Designing a minibinder against a Streptomyces Imm10 family immunity protein

The target is an Imm10 family immunity protein from an unclassified Streptomyces, possibly just one domain of it. Its binding site is a set of beta strands bordered by loops and helices.

Target sequence: MSESRQWEVRTVTSSPNVPDDCFVVGISEDTEGSERYFIFQSRLSAPSAQARRLEMDSYCTVTESGDVNYGGLENVVITPASITLYFNEEAVEELSLSGRRVTLGLAPEVDVPLLVSGLRKVLFYGNAEKHPRFHDPFEEG

Starting binder, 81 residues: EELEKAPKVLRMFKLLGSSIPFVISKILDDLDEDMKPGDEYIASYIREIDGLYIEFRIKVEKLSSGKVKLKLLSAEIVKPQ

Predicted structure:
Amino acid sequence: MSESRQWEVRTVTSSPNVPDDCFVVGISEDTEGSERYFIFQSRLSAPSAQARRLEMDSYCTVTESGDVNYGGLENVVITPASITLYFNEEAVEELSLSGRRVTLGLAPEVDVPLLVSGLRKVLFYGNAEKHPRFHDPFEEG
Amino acid sequence: EELEKAPKVLRMFKLLGSSIPFVISKILDDLDEDMKPGDEYIASYIREIDGLYIEFRIKVEKLSSGKVKLKLLSAEIVKPQ
Repeated sequence: MSESRQWEVRTVTSSPNVPDDCFVVGISEDTEGSERYFIFQSRLSAPSAQARRLEMDSYCTVTESGDVNYGGLENVVITPASITLYFNEEAVEELSLSGRRVTLGLAPEVDVPLLVSGLRKVLFYGNAEKHPRFHDPFEEG
Repeated sequence: EELEKAPKVLRMFKLLGSSIPFVISKILDDLDEDMKPGDEYIASYIREIDGLYIEFRIKVEKLSSGKVKLKLLSAEIVKPQ
């Protein structure tokens, strides 16, 4: 399947929303969210017993098509200029992706440390069986 | 008035991040344990956020694997009622 860069991230958000008990990291092609995006989100509090029973006890991924998938990332690789997301087969189907490997450019104005910090928080929420492998340029720190 | 002039979709990016946990909680409370593979329905929830009323419509589907799949169908500004 194609490994070509699909689009360029120009907007990164990473913030808690305490009233709604969630933490959100968004990466978006534009500043208004009207084009392509990925949103990764988790709760702030531990998963409930019901969430664990239904396997909704990890972060989830939401796309501009409205598709939702829980815990489908296998690997995340971030460089100063790109982010590559490796999804399992279930996530490719559920998120209507063209392939398991999604490579996105990071525009020069993107705050890469913020992105790394946010993703390490959101993607490692809850069910450890769903945590991806994670590689970033600041890992050796 | 500044909110009325803001592009609708700018707020959707942030609203999805806070609204999906809320909608999932409501869906989990209402989930029918006897739902069979292939069954589906559309849930609708209205939230007031920053002076705007947003209607979220979500498809809830029971898959053959036994998983419950969610899909956000729309998030539209609506008139209060």

All structures and binding outcomes here are computed, not measured. Each mutant is built on and compared with the working design, the best binder so far, and its mutations carry forward only where stated. Mutated residues always belong to the binder, and their contact partners to the target.

1. Lysine goes in place of Ile20, which rests against target Gln41, and arginine in place of Lys71, which forms a salt bridge with Asp67. Provided both are present, the binder's hold is predicted to loosen. No reliable bound structure emerges, so contacts cannot explain this, though partly burying a charge at position 20 could be costly.

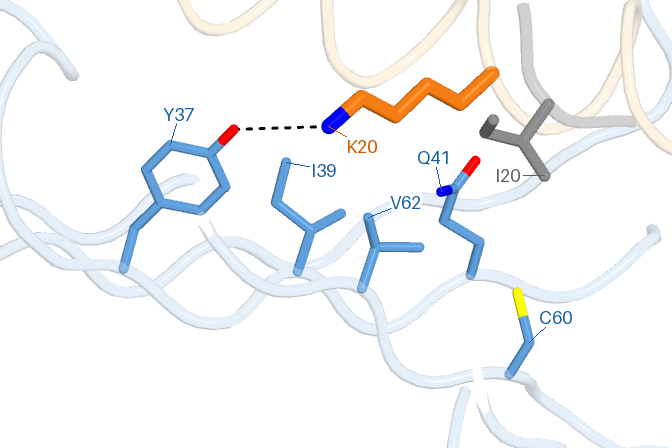
Lysine (orange) in place of Ile20 (gray), with target residues including Ile39, Gln41 and Val62 in blue. Only one of the repeated predictions is pictured each time, with dashes for its possible hydrogen bonds; the text goes by what most predictions agree on, which may be fewer bonds.

2. This mutant has lysine in place of Arg47, which pairs with target Asp20, and histidine in place of Lys67, which pairs with Glu90 and Glu94. The binder bearing them is modelled to engage the target about as tightly as the working design does. Lys47 keeps its salt bridge and His67 hydrogen-bonds to Glu90, apparently an adequate substitute.

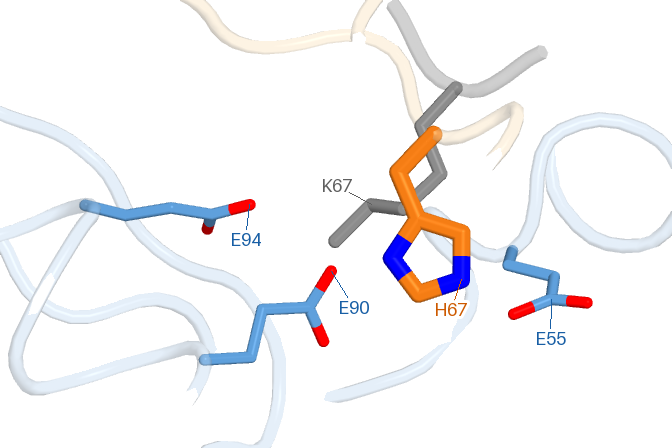
Histidine in place of Lys67, with target Glu55, Glu90 and Glu94.

3. Leucine goes in place of Phe13, which lies across target Thr13, Gly26, Ile27, Ser28, Tyr37 and Ile39, and arginine in place of Lys71, the partner of Asp67. The prediction flags possibly no change in affinity. Leu13 retains only Tyr37 and Ile39, perhaps the part of this patch that matters most. Arg71 keeps the salt bridge, which points to Lys20 as the problem in mutant 1.

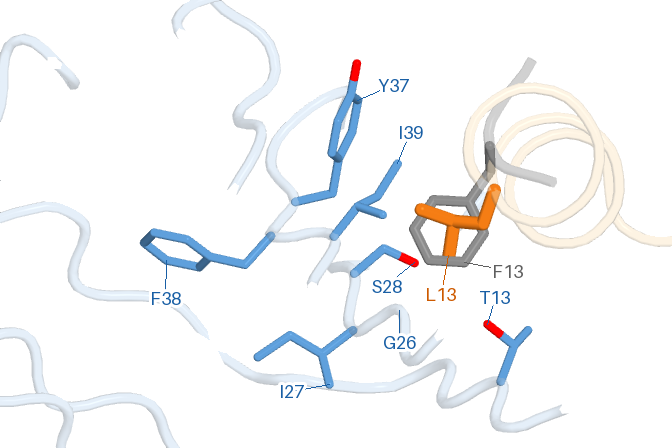
Leucine in place of Phe13, with target Thr13, Ser28, Tyr37 and Ile39.

4. Here we have leucine in place of Val9, which touches target Glu32 and Gly33, and alanine in place of Ile20, next to Gln41. Once both are in the sequence, predicted affinity is about unchanged. Neither new residue makes a lasting contact, so the old contacts may contribute little.

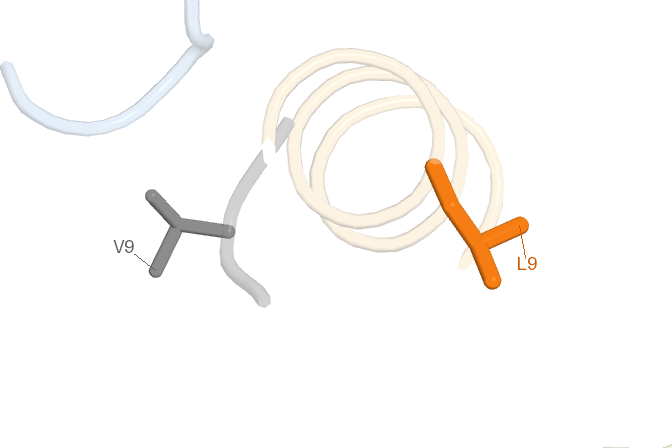
Leucine in place of Val9, with the old binder overlaid on the new pose and no target residue near enough to draw.

5. Glycine goes in place of Phe13, aspartate in place of Leu28 and glutamate in place of Lys69. The originals meet, respectively, the target's Tyr37 patch, Gln50 and Leu54, and Asp67 and Glu94. Computationally, this mutant binds less favorably than the working design. It cannot be placed reliably on the target; lost hydrophobic packing and repulsion between acids are both plausible causes.

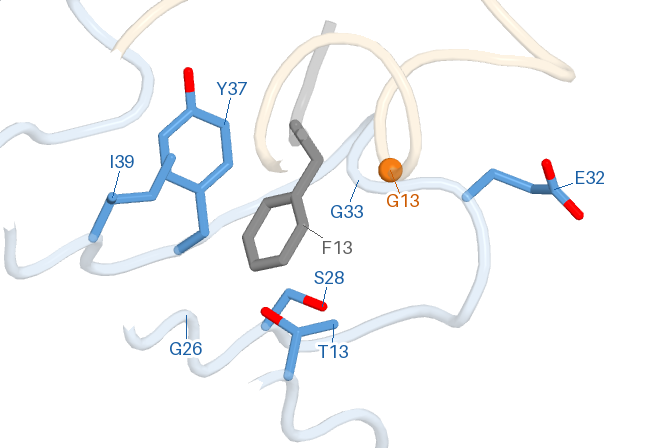
Glycine in place of Phe13, with target Gly26, Ser28, Tyr37 and Ile39.

6. Leucine goes in place of Ile20, beside target Gln41, and glutamine in place of Pro21, which sits against Cys22, Gln41 and Arg43. With these, the binder is expected to bind more tightly. Leu20 only grazes Gln41 and Val62, while Gln21 keeps proline's contacts and adds a hydrogen bond to Gln41. Binder Ser18 also bonds to target Asn17. These bonds may help, as may removing proline from a helix. This becomes the working design.

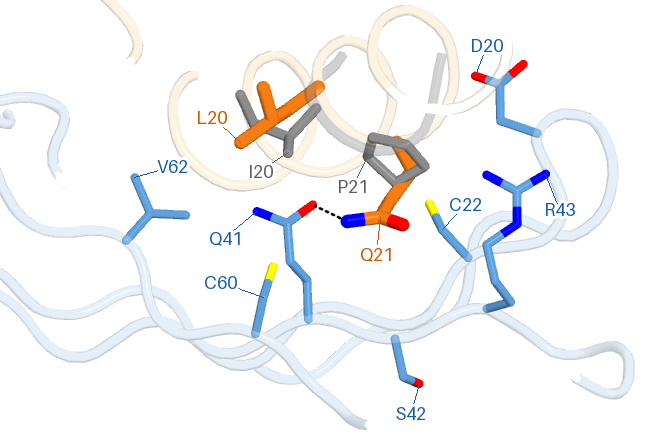
Glutamine in place of Pro21 and leucine in place of Ile20, with target Cys22, Gln41, Arg43 and Val62.

7. Alanine goes in place of Leu16, which leans on target Ile39, and asparagine in place of Glu33, which has no stable contact. Provided both are present, the modelled hold loosens. Ala16 cannot reach Ile39, the likeliest cause, and binder Gln21 loses its backbone hydrogen bond to target Arg43.

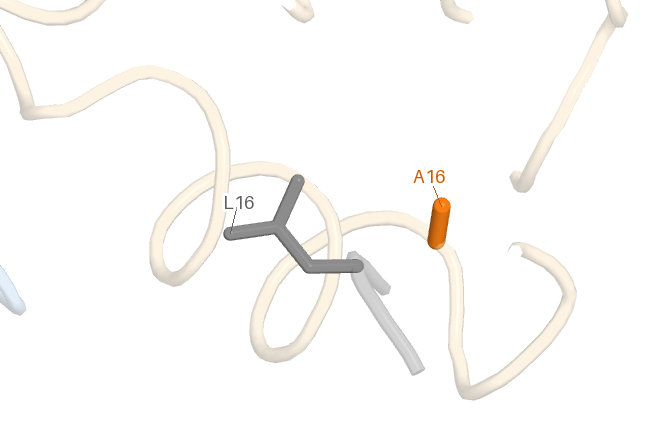
Alanine in place of Leu16, with the old binder overlaid on the new pose and no target residue near enough to draw.

8. This mutant has leucine in place of Gln21, threonine in place of Phe22 and valine in place of Ile58. Gln21 hydrogen-bonds to target Gln41, Phe22 brushes Arg43, and Ile58 has no regular partner. The binder bearing these is predicted to engage about as tightly as the working design. Leu21 lies against Gln41, Ser42 and Arg43, and binder Ser25 bonds to Arg43, possibly offsetting the lost glutamine bond.

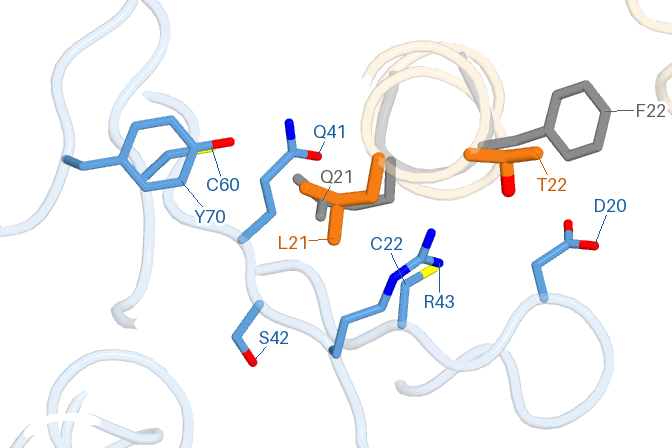
Leucine in place of Gln21 and threonine in place of Phe22, with target Gln41, Ser42 and Arg43.

9. Proline goes in place of Gln21, which contacts target Cys22, Gln41 and Arg43, and valine in place of Ile24, which skims Met56 and Tyr70. The prediction flags a possible affinity loss. Val24 keeps the same light touch, but Pro21 holds only Gln41, making proline the likelier cause.

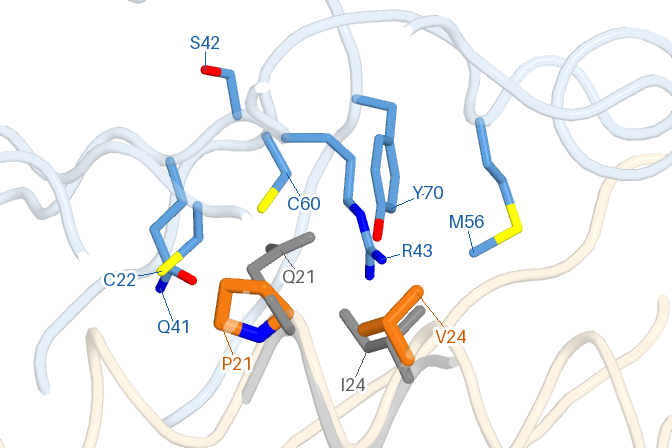
Proline in place of Gln21 and valine in place of Ile24, with target Gln41, Arg43, Met56 and Tyr70.

10. Tyrosine goes in place of Met12, proline in place of Asp32 and aspartate in place of Glu33. Only Met12 consistently touches the target, at Gly33 and Tyr37. Once these are in, computed affinity stays about level. None of the new residues holds a contact, suggesting that methionine's packing is dispensable.

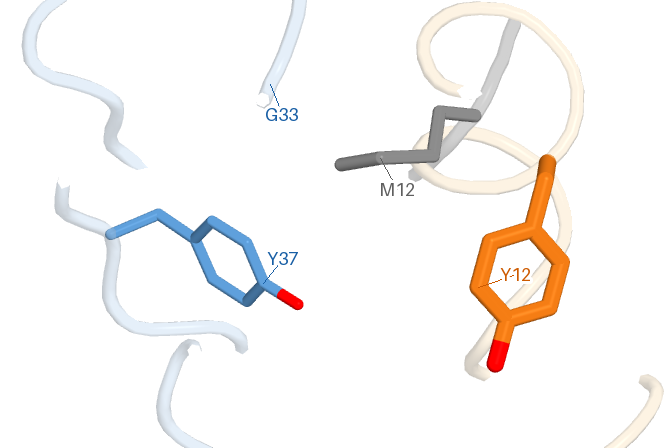
Tyrosine in place of Met12, with target Gly33 and Tyr37.

11. Tyrosine goes in place of Gln21, bonded to target Gln41 and Arg43, and arginine in place of Lys67, paired with Glu55 and Glu90. Computationally, binding compares unfavorably with the working design. Tyr21 packs broadly but lacks the Gln41 hydrogen bond, while Arg67 trades Glu55 for Glu94 and approaches target Lys130. Either the bulky ring or repulsion between positive charges could be responsible.

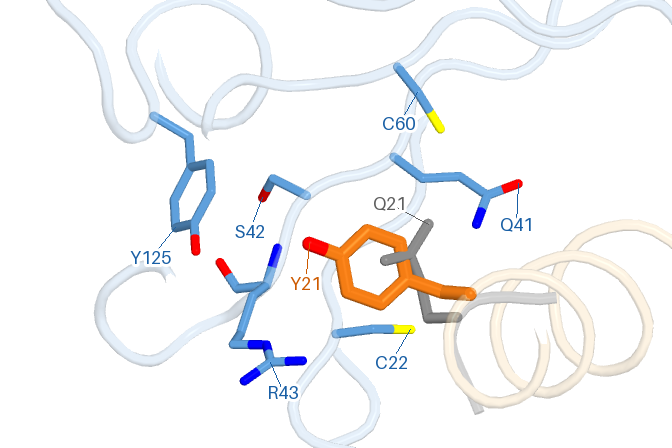
Tyrosine in place of Gln21, with target Cys22, Gln41, Ser42 and Arg43.

12. Lysine goes in place of Ser18, which bonds to target Asn17 and touches Asp20, and alanine in place of Leu20, which grazes Gln41 and Val62. With these, the binder is expected to bind less tightly. Lys18 bonds to Asn17 through its backbone but leaves Asp20, and Ala20 only brushes Gln41. Binder Val9 also loses target Thr11 and Thr31, so the helix may have shifted.

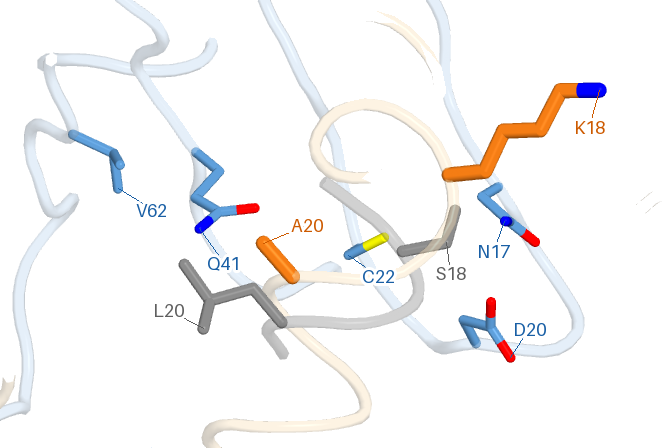
Lysine in place of Ser18 and alanine in place of Leu20, with target Asn17, Asp20, Gln41 and Val62.

13. Alanine goes in place of Val9, which contacts target Thr11 and the loop from Thr31 to Gly33, and glutamate in place of Leu10, which touches Thr11 and Thr13. Provided both are present, the hold is predicted to tighten. Ala9 keeps the backbone hydrogen bond with Thr31, and Glu10 stays on Thr13. Binder Phe13 gains target Gly33 and binder Gly17 bonds to Gln41, although binder Gln21 loses its hydrogen bonds. Less hydrophobic bulk here may let the helix settle differently. Both mutations carry forward.

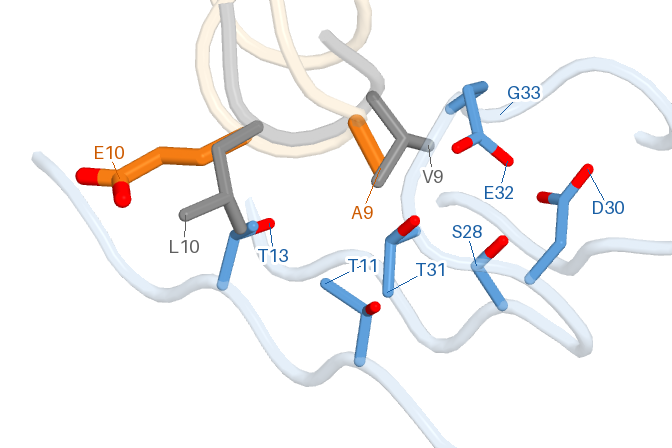
Alanine in place of Val9 and glutamate in place of Leu10, with target Thr11, Thr13, Thr31 and Glu32.

14. This mutant has phenylalanine in place of Leu16, on target Ile39, and proline in place of Gln21, now against Cys22 and Arg43. The binder bearing them is modelled to engage less tightly than the working design. Phe16 still meets Ile39 and Pro21 contacts Cys22, Gln41 and Arg43, but binder Gly17 loses its bond to Gln41. Proline may disturb the preceding helical turn, or the ring may fit poorly.

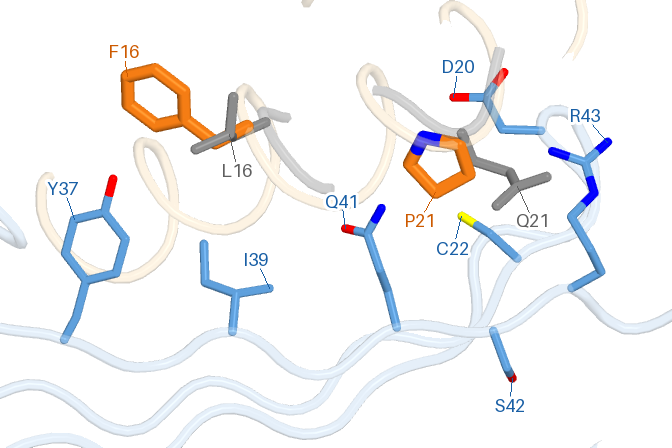
Proline in place of Gln21 and phenylalanine in place of Leu16, with target Cys22, Ile39, Gln41 and Arg43.

15. Phenylalanine goes in place of Leu28, alanine in place of Lys69 and tyrosine in place of Leu70. Leu28 nestles among target Gln50, Ala51 and Met56, Lys69 contacts Val68 and Glu94, and Leu70 touches Val68. Once these are in, predicted affinity is far lower. Phe28 reaches only Leu54, Ala69 loses contact, and Tyr70 makes a backbone hydrogen bond with target Val68. An oversized ring at 28 and the missing lysine are both suspects, but the mutations cannot be separated.

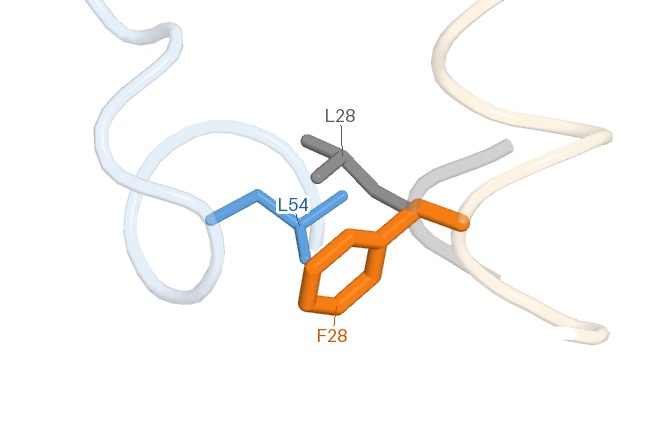
Phenylalanine in place of Leu28, with target Leu54 and the old binder overlaid on the new pose.

16. Methionine goes in place of Glu1, glycine in place of Ser19 and leucine in place of Gln21. Only Gln21 has stable partners, target Cys22 and Arg43. With these, the binder is expected to bind more tightly. Leu21 fits against Cys22, Gln41 and Ser42, its backbone bonding to Arg43, and binder Lys8 gains contacts with target Thr31 and Glu32. Leucine's packing may help, but it brings no net gain in mutant 8, so the surrounding sequence probably matters. All three mutations carry forward.

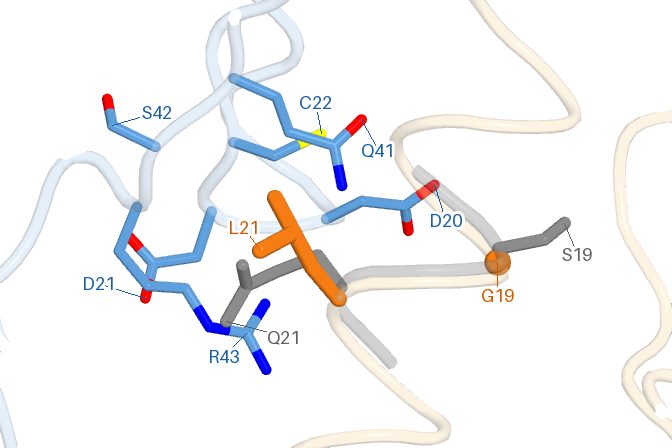
Leucine in place of Gln21 and glycine in place of Ser19, with target Cys22, Gln41, Ser42 and Arg43.

17. Histidine goes in place of Lys8, which has a backbone bond with target Thr31 and touches Glu32, and tyrosine in place of Leu16, on Ile39. Provided both are present, the predicted hold loosens. His8 only skims the loop, while Tyr16 keeps Ile39 and hydrogen-bonds to Tyr37. That bond apparently cannot make up for the added bulk or the reduced loop contact.

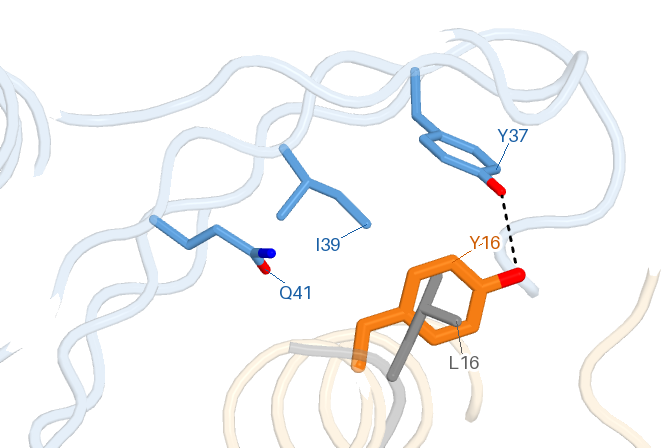
Tyrosine in place of Leu16, with target Tyr37, Ile39 and Gln41.

18. Asparagine goes in place of Lys8, at target Thr31 and Glu32, and glutamate in place of binder Asp32, which has no lasting contact. The binder bearing them is predicted to engage about as tightly as the working design. Asn8 merely skims the loop, as His8 does, which suggests that Tyr16 causes the loss in mutant 17.

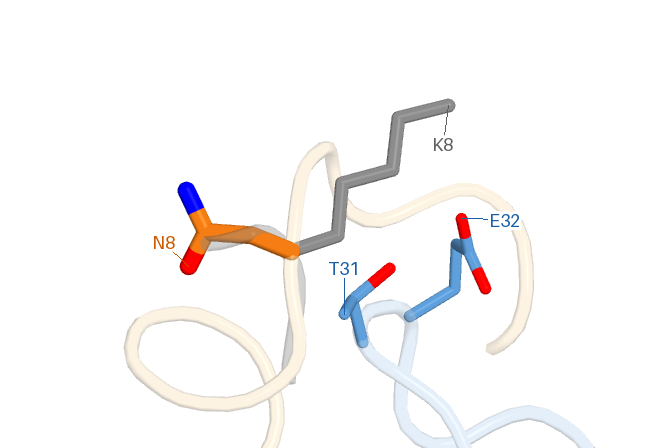
Asparagine in place of Lys8, with target Thr31 and Glu32.

19. Valine goes in place of Leu3, threonine in place of Phe22 and tyrosine in place of Phe56. Only Phe22 reaches the target, lightly, at Arg43. The prediction flags a possible affinity loss. Thr22 brushes Asp20 and Arg43, while binder Lys8 loses its Thr31 bond and binder Phe13 trades target Tyr37 for Thr13. The mutated residues' own contacts do not explain the result, so the effect may be indirect.

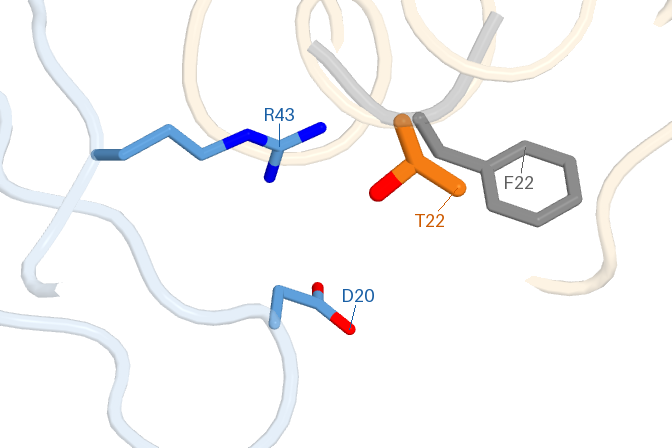
Threonine in place of Phe22, with target Asp20 and Arg43.

The best design overall is mutant 16, predicted to bind far better than the start, with a confidently modelled interface. It accumulates Met1, Ala9, Glu10, Gly19, Leu20 and Leu21.

Final sequence: MELEKAPKAERMFKLLGSGLLFVISKILDDLDEDMKPGDEYIASYIREIDGLYIEFRIKVEKLSSGKVKLKLLSAEIVKPQ

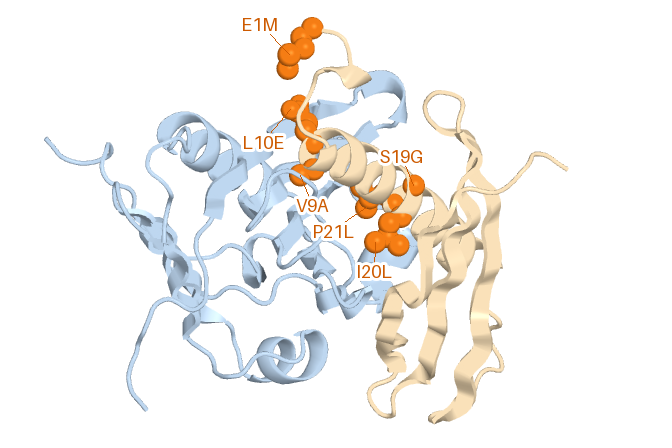
The final complex, with the target pale blue, the binder pale orange and side chains that differ from the start as orange spheres.

So what does this target want? The predictions favor a helix laying medium-sized hydrophobic side chains across its strands. Binder position 13 covers target Tyr37 and Ile39 with phenylalanine or leucine. At 16, leucine on Ile39 fares better than mutants carrying alanine or an aromatic ring. Position 21, by target Cys22, Gln41 and Arg43, suits leucine or glutamine, with an uncharged neighbor such as Leu20. Alanine at 9, paired with glutamate at 10, is favored near the target's Thr31 loop.

Farther along, the predictions favor keeping binder Leu28 against target Ala51 and Met56, and a lysine-rich strand facing the acidic Glu55, Asp67 and Glu90. They disfavor proline or tyrosine at 21, lysine at 20, and replacing Leu28 and Lys69 together. Since every mutant combines mutations, each preference at a single position remains an inference.